Interviewer: The target is a bacterial DUF218 domain-containing protein.

Target sequence: MRKFATIGAATLLALSIPMTAHAFDQGNTSRIKTLVDTGMQYYWSGGDVKKAEAEIFKGITLHGRYDVVEKAFAEASTLAPERLDFRFAVASSQILQKNLSGARATYQDILAKNPASFDAQAWLAALARIEGQADEAALTDQALAALDRERAEAYRQRFARAEAIMAERPNMDVPTVPGRVMIVTLGYALAKDGTAEKPLLDRLDVALKAANANPTARVMVTGGQPQAGLTEGDVMTKWLVEKGVDRDRILIEDKSKDTVGNVLNVANLLKRHTADAVILVTSSSHMRRARTLLEDAFRQYGISAPILPVVALDAPSVEEAAKVSKDERMVIYRDLMRVSGLWAYPGIQQ

Starting minibinder: MEELEKRLFKNYEKIADNADARIEFLKELKEAYKDNEKALKIINEALEEYKKKIEEVKKIAGGNPELQRRKIKKAYYESGLDLFDLFEALAEVE

Predicted structure:
């Protein structure tokens, strides 16, 4: 419902109540702003913005003080209990701390206050799946469909695809693919001196094999956070050119700060740089997450090209690489919800 | 005023995630402040910035409603005009 049919402005407009007398107390407003700013700083940096900029480029946000973020938004919620976005931020920080039972309780509290919350209900559906609770997943899916049948089906499909992808064995074999092929190679944080570390070099070796097996394919390299004046994309491009890949075959996606950003930006570029198939190259420990997110981004951007995964193996065997931990399962669902747009403070803000 | 603020709190997702709902909320806020020229300037600037951002979002989304909803939610936070920050600014010019 895009408009509120029950807007009763006449009675409200007749009341000349000071703006600060109720929920809009200027003292509370100032405290709330401080708490939100604190939560945002600690999400990125543990209180050091320059440190966060350096450490975010190492791939994940595990360096944030998520306990401080939770406390800041919990206090803000106490001061403004009607601000359910603060409760969503509490739940997000609980997920980052791997406190799934806390997050579930927070989403249930949101639903008690707003039974029509699609976002909270969708998170309960994701949490049920993370924890392998098939009966609860079915109940939360029914509740979600009652709120919005079409959106609920889209979430059911994205969850089913995530499960199917997690069940697949890693593929190391580079295909030869007819038609227009885009090889997408995901970056890895550079060393402090701007050099490529072993995980990135292993991905580049696979990307090179794919580029040689598909000589008309273009190669998209990702990663844009600089180290020593160089981005991941710059380093990857130089390496591929030195190995004989023509520069005019290489596209650089250099705005990405994390895997969620990578997949959304890749999908957006593929609207203009169309392909009949995409060969996705990353480390085996990263592929399930990257492919799950990229496939969902393709659906959002209307890209029908199949995604053909090829891993740089980073485990002792394919059998070990095929194992999906509880933590990986949680991270895949977390980031799938992020790429779908269901992530509250601080993960939405810049 | 107070009722508009309570409506925002109760219906945050619907207002933040829907371009038409946010624009309508801002127009209702204009009416509540119709006799305050400083407040109207603040509200009009918020409304115009949001409309500009929403036009950009619609071009990117290309008619996909899920992508549009995602980008509208992002635009809400990127506009620099969080609706609660707007209420704070309005309190300063009463």
């Amino acid at each position: 419902m895009r408009k509120f049919a029950t807007i009763g402005a006449a009675t409200l407009l007749a009341l000349s109540i000071p703006m600060t007398a109720h929920a809009f107390d200027q003292g509370n407003t100032s405290r709330i702003k401080t708490l939100v700013d604190t939560g945002m700083q600690y999400y990125w940096s543990g209180g050091d913005v320059k440190k966060a900029e350096a450490e975010i480029f190492k791939g994940i946000t595990l360096h944030g003080r998520y306990d401080v973020v939770e406390k800041a938004f919990a206090e803000a919620s106490t001061l403004a209990p009607e601000r359910l976005d603060f409760r969503f931020a509490v739940a997000s920080s609980q997920i980052l701390q791997k406190n799934l039972s806390g997050a579930r309780a927070t989403y249930q509290d949101i639903l008690a206050k707003n039974p029509a919350s699609f976002d909270a209900q969708a998170w309960l559906a994701a949490l049920a799946r993370i924890e392998g609770q098939a009966d609860e997943a079915a109940l939360t899916d029914q509740a979600l469909a009652a709120l919005d049948r079409e959106r609920a089906e889209a979430y059911r499909q994205r969850f089913a695809r995530a499960e199917a992808i997690m069940a697949e064995r890693p593929n190391m074999d580079v295909p030869t693919v007819p038609g227009r092929v885009m090889i997408v190679t995901l970056g890895y944080a550079l060393a402090k001196d701007g050099t490529a570390e072993k995980p990135l070099l292993d991905r580049l070796d696979v990307a090179l094999k794919a580029a040689n097996a598909n000589p008309t394919a273009r190669v998209m390299v990702t990663g844009g956070q600089p180290q020593a004046g160089l981005t991941e994309g710059d380093v990857m491009t130089k390496w591929l050119v030195e190995k004989g890949v023509d520069r005019d075959r290489i596209l650089i996606e250099d705005k990405s700060k994390d895997t969620v950003g990578n997949v959304l930006n890749v999908a957006n570029l593929l609207k203009r740089h169309t392909a009949d198939a995409v060969i996705l190259v990353t480390s085996s420990s990263h592929m399930r997450r990257a492919r799950t997110l990229l496939e969902d981004a393709f659906r959002q951007y209307g890209i029908s090209a199949p995604i053909l995964p090829v891993v740089a193996l980073d485990a002792p065997s394919v059998e070990e690489a095929a194992k999906v931990s509880k933590d990986e399962r949680m991270v895949i669902y977390r980031d799938l919800m992020r790429v779908s747009g269901l992530w509250a403070y601080p993960g939405i803000q810049q | 005023m107070e009722e508009l603020e309570k409506r925002l709190f109760k219906n945050y997702e619907k207002i933040a995630d829907n371009a038409d709902a946010r624009i309508e909320f801002l127009k209702e806020l204009k009416e509540a402040y119709k006799d305050n020229e400083k407040a109207l300037k603040i509200i009009n600037e918020a409304l115009e910035e949001y409309k500009k951002k929403i036009e950009e979002v619609k071009k990117i989304a290309g008619g996909n409603p899920e992508l549009q909803r995602r980008k509208i939610k992002k635009a809400y936070y990127e506009s620099g005009l969080d609706l609660f920050d707007l209420f704070e600014a309005l309190a300063e010019v009463e």

Designer: Every structure and binding change here comes from computer prediction, with nothing measured at the bench.

Interviewer: What happens with R70->E and E78->D in the binder?

Designer: That variant is predicted to bind far worse, with no reliable placement on the target. In the baseline, R70 on helix 4 rests against target L264 and G341 and hydrogen-bonds to the V339 backbone. Glutamate is shorter and cannot donate that bond. E78 has no steady contact, so R70->E is the likelier cause, though both change together.

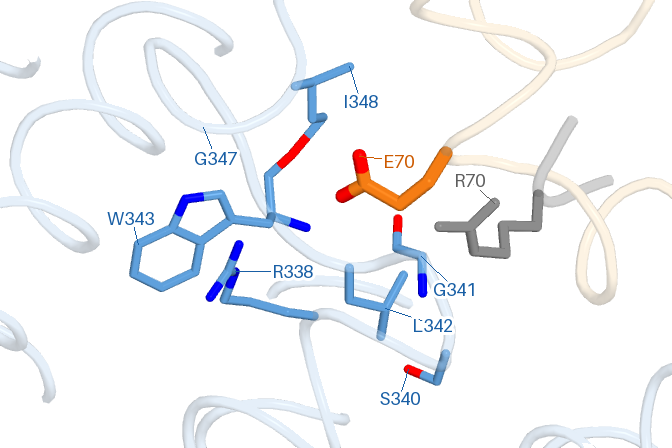
R70->E is overlaid on the earlier pose near target S340, G341 and L342, with the old side chain gray, the new one orange and target residues blue. Each close-up shows one of several predicted models, with close polar atoms joined by dashes; the text follows the consensus of the predictions, so the two can differ.

Interviewer: What about D17->R with E92->R?

Designer: The pair is predicted to weaken binding greatly. Binder D17, on helix 1, lies near the like-charged target D119, so arginine might seem helpful, while E92 on helix 5 makes no lasting contact. Yet the binder finds no dependable pose, and the original contacts don't explain why.

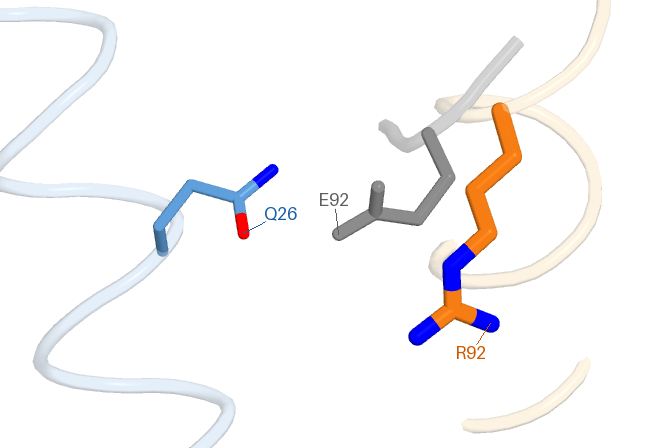
E92->R is shown with target Q26.

Interviewer: And E13->R with E66->Y?

Designer: Predicted binding is much worse, and the position of the binder becomes uncertain. E13 on helix 1 sits close to target D119, but it also packs against F88 and hydrogen-bonds to S117. E66 on helix 4 forms salt bridges with target R158 and R299, which tyrosine cannot make. Either loss could be responsible.

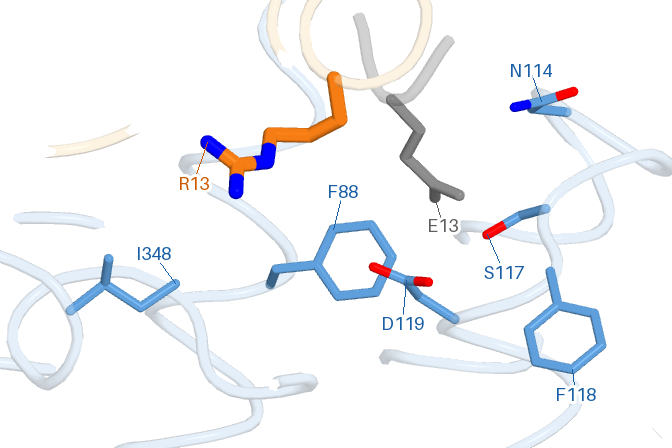
E13->R is overlaid on the earlier pose beside target F88, S117 and D119.

Interviewer: How do K73->F and K74->G fare on helix 4?

Designer: They are predicted to weaken binding sharply, leaving no trustworthy pose. Binder K73 pairs with target D119 and lies against I348, and phenylalanine removes its charge. K74 only grazes target I348 and Q350, but glycine may destabilize the helix.

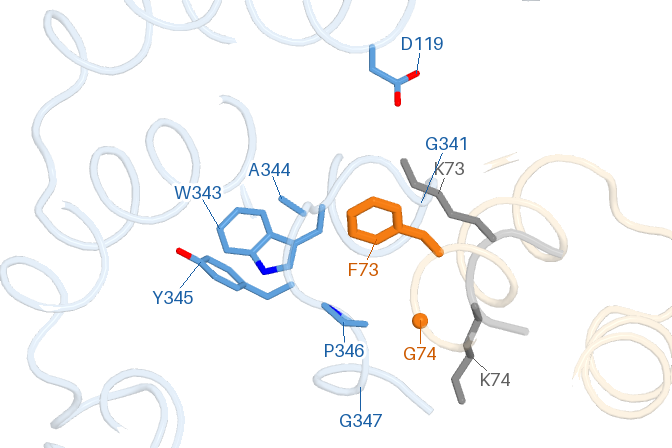
K73->F and K74->G are shown with target D119, G341 and Y345.

Interviewer: What do L67->D and F87->W do?

Designer: This variant is predicted to bind worse, again without a settled pose. Binder L67 on helix 4 packs against target Y301, and F87 on helix 5 against target F24. Aspartate puts a charge into a hydrophobic contact, and tryptophan may be too bulky, but their effects can't be separated.

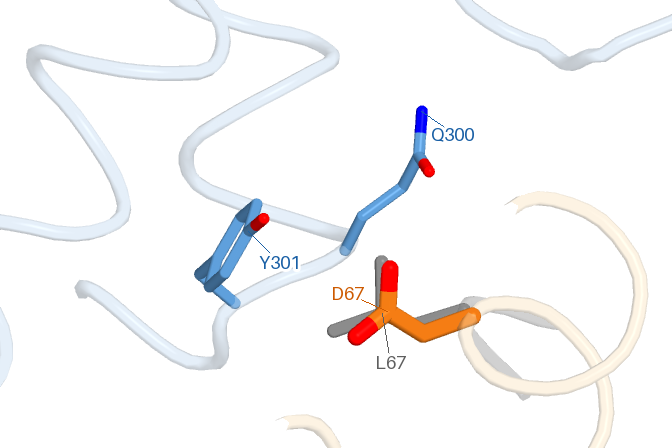
L67->D is overlaid on the earlier pose next to target Q300 and Y301.

Interviewer: What about D20->E and L29->M on helix 2?

Designer: Predicted binding is essentially unchanged. The pose shifts, but neither position holds a steady target contact before or after these conservative substitutions. The starting design remains the baseline.

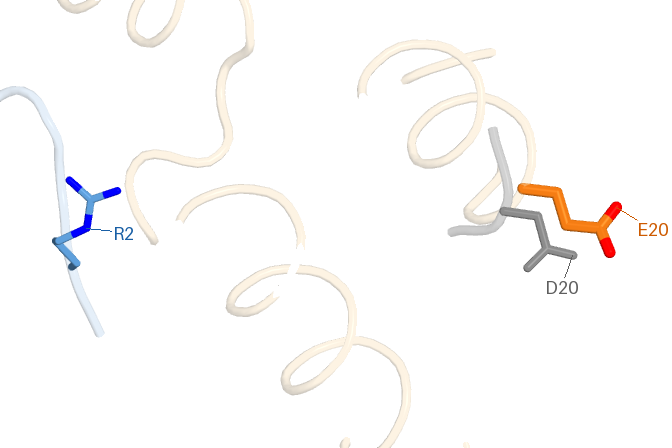
D20->E is shown with target R2.

Interviewer: And D20->E combined with R70->E?

Designer: That combination is predicted to bind far worse, with no convincing pose. D20->E appears tolerated in the previous variant, while both variants carrying R70->E fall steeply. I infer that binder R70 matters, probably through its reach to target L264 and its bond to the V339 backbone.

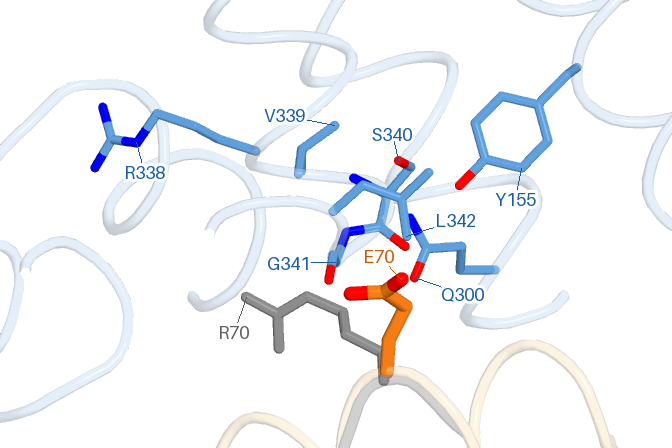
R70->E is overlaid on the earlier pose among target Q300, V339 and G341.

Interviewer: What comes of E3->H with R69->W?

Designer: They are predicted to weaken binding severely, and the binder can't be placed reliably. E3 on helix 1 has no regular contact. R69 on helix 4 leans against target R151 despite their shared charge. Tryptophan would remove that repulsion, but its rigid ring may fit poorly where a flexible chain fits.

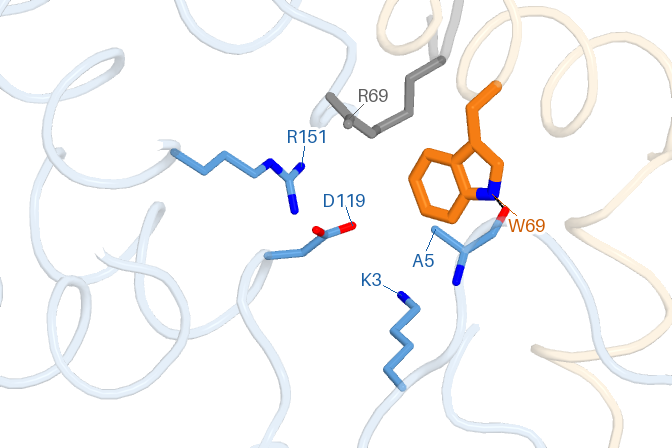
R69->W is shown with target D119 and R151.

Interviewer: How about Y12->Q and I60->E?

Designer: This variant is predicted to bind far better and becomes the baseline. On helix 1, Y12 rests against target D85, whereas Q12 packs against target L84 and hydrogen-bonds to the backbone of E82 and L84. An amide can both donate and accept hydrogen bonds, which plausibly suits that stretch of backbone. On helix 3, I60 has a backbone hydrogen bond with target K271, which E60 only brushes.

The pose shifts too. Binder L8 gains contact with target F24, and K73 with Q349, while R70 loses its V339 bond and Y77 leaves I348. Q12 looks the likelier contributor, but neither substitution is tested alone.

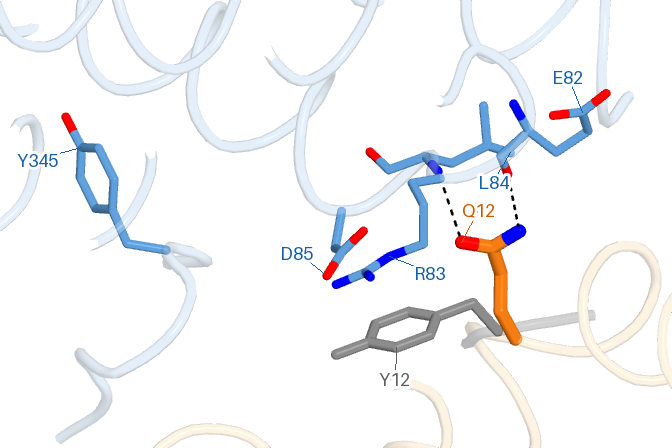
Y12->Q is shown with target E82, L84 and D85.

Interviewer: What do F9->Y and D82->N do on that baseline?

Designer: They are predicted to strengthen binding, so both carry forward. F9 on helix 1 touches target A23, F24, E82 and R83, while the more polar Y9 keeps only E82. Binder position 82, in a loop, has no steady contact either way.

In the shifted pose, binder E13 gains a hydrogen bond to target N114 and stops pressing against D119. K73 trades target Q349 for I348, Y77 reaches target D85, and L8 leaves F24. The benefit may come from this resettling, since the substituted residues gain no contacts themselves.

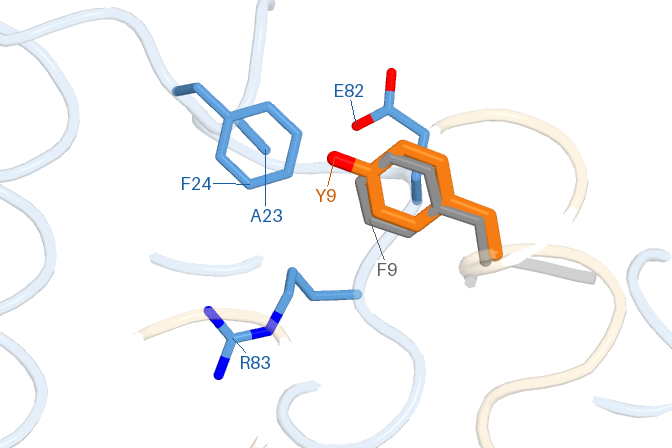
F9->Y is shown with target A23, F24, E82 and R83.

Interviewer: And N64->K with F84->T?

Designer: The variant is predicted to bind worse than the baseline. N64, in the loop before helix 4, hydrogen-bonds to the target Q300 backbone, while K64 lies against Y301 and G302 instead. On helix 5, F84 packs against target R83. T84 hydrogen-bonds to it and touches I32, K33 and V36.

As the binder moves, L8 and Y9 pick up contacts, but Q12 loses both backbone bonds and its packing on target L84. That loss may outweigh the gains.

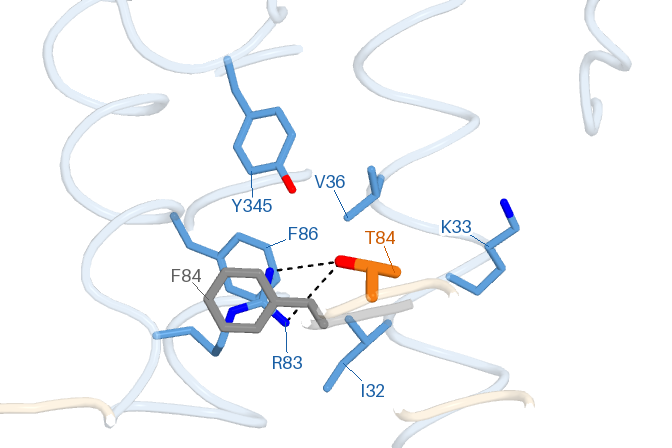
F84->T is shown near target I32, K33, V36 and R83, with the old binder overlaid on the new pose.

Interviewer: What if N64->K comes with E5->I?

Designer: Predicted binding stays about level, and the baseline stands. K64 again moves to target Y301 and G302. E5 on helix 1 packs against target F24, but I5 only skims F24 and T20, so added hydrophobicity brings no closer packing. With the pose shifted, binder K73 and K74 lose contact with target I348 and Q350, respectively. Since N64->K seems tolerated here, F84->T is the likelier problem in the previous variant.

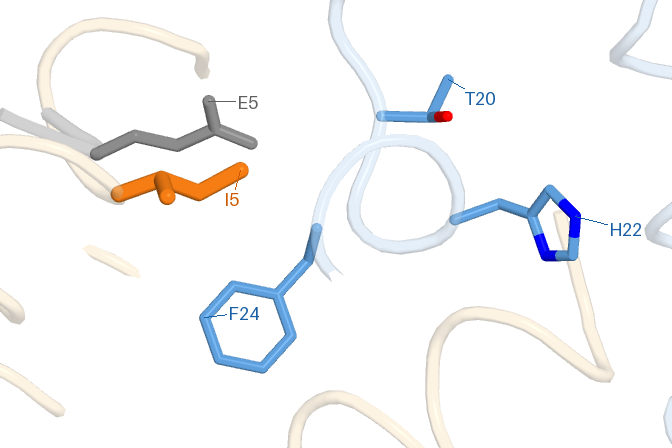
E5->I is shown with target T20, H22 and F24.

Interviewer: What about E49->K and K73->R?

Designer: Together they are predicted to weaken binding. Position 49 on helix 3 stays out of steady contact. Like the baseline's K73, R73 forms a salt bridge with target D119 and a hydrogen bond to the G341 backbone, but it loses the packing on I348. The pose shifts, and binder E13 gives up its N114 bond and presses against the like-charged D119 again.

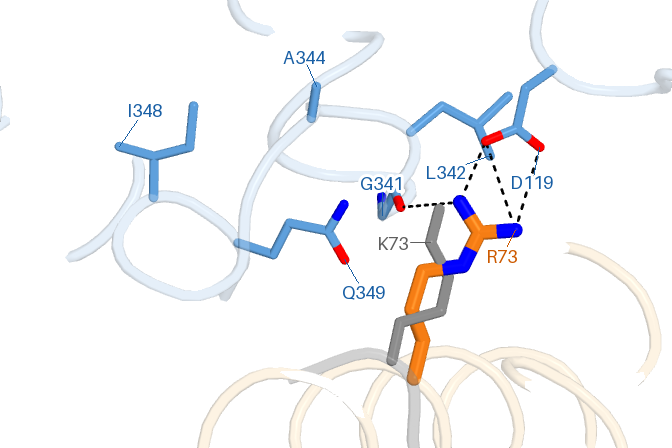
K73->R is shown with target D119, G341 and I348.

Interviewer: And K73->R with K10->T?

Designer: That variant is predicted to bind much worse. Position 10 on helix 1 only grazes target N114 with either side chain. R73 again keeps D119 and G341 but loses I348, and now it approaches the positive target R151. In the altered pose, binder E13 trades F88 and N114 for packing on D119 and backbone bonds to F118 and D119, while R70 loses its packing on Q350.

Both arginine variants decline, suggesting that lysine's smaller tip fits better here, though the partner substitutions may contribute.

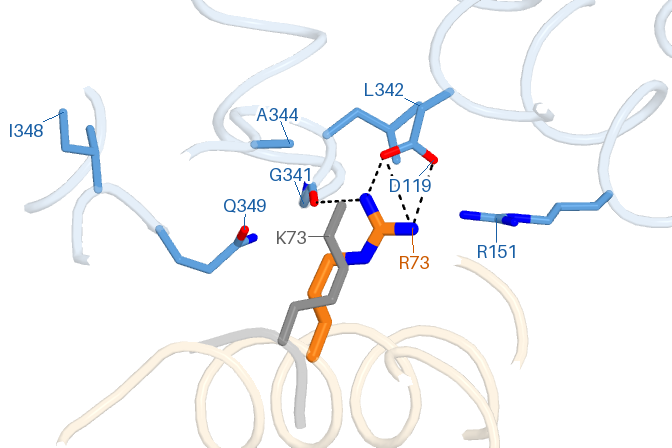
K73->R is shown with target D119, R151, G341 and I348.

Interviewer: Which design is best overall?

Designer: The one carrying F9->Y, Y12->Q, I60->E and D82->N. It is predicted to bind far better than the start, with a confidently modelled interface.

Final sequence: MEELEKRLYKNQEKIADNADARIEFLKELKEAYKDNEKALKIINEALEEYKKKIEEVKKEAGGNPELQRRKIKKAYYESGLNLFDLFEALAEVE

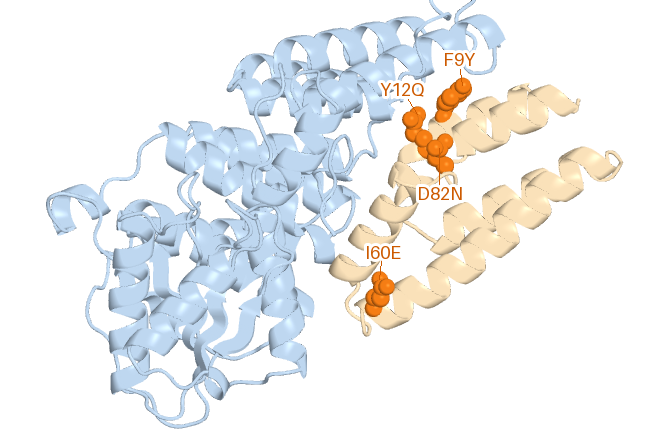
The final complex shows the target in pale blue and the binder in pale orange, with side chains that differ from the start as orange spheres.

Interviewer: What does this target want from a binder?

Designer: The predictions favor an interface carried mainly by helices 1 and 4, though paired substitutions leave individual preferences inferred. On helix 1, they favor glutamine at 12 for the target's E82 and L84 backbone, tyrosine at 9 against E82, and glutamate at 13 bonding to N114 and S117.

On helix 4, they favor arginine at 70, reaching target L264, Q300, V339 and Q350, and lysine at 73, joining D119, G341 and I348. Support comes from an acid at 66 facing target R158, a hydrophobic residue at 67 against Y301, and, on helix 5, phenylalanine at 84 against R83.

The predictions argue against glutamate at 70, arginine or phenylalanine at 73, and changes that pull Q12 off the target backbone. They also caution against replacing D17 or R69 merely because a like charge is nearby, since both remain in the best design.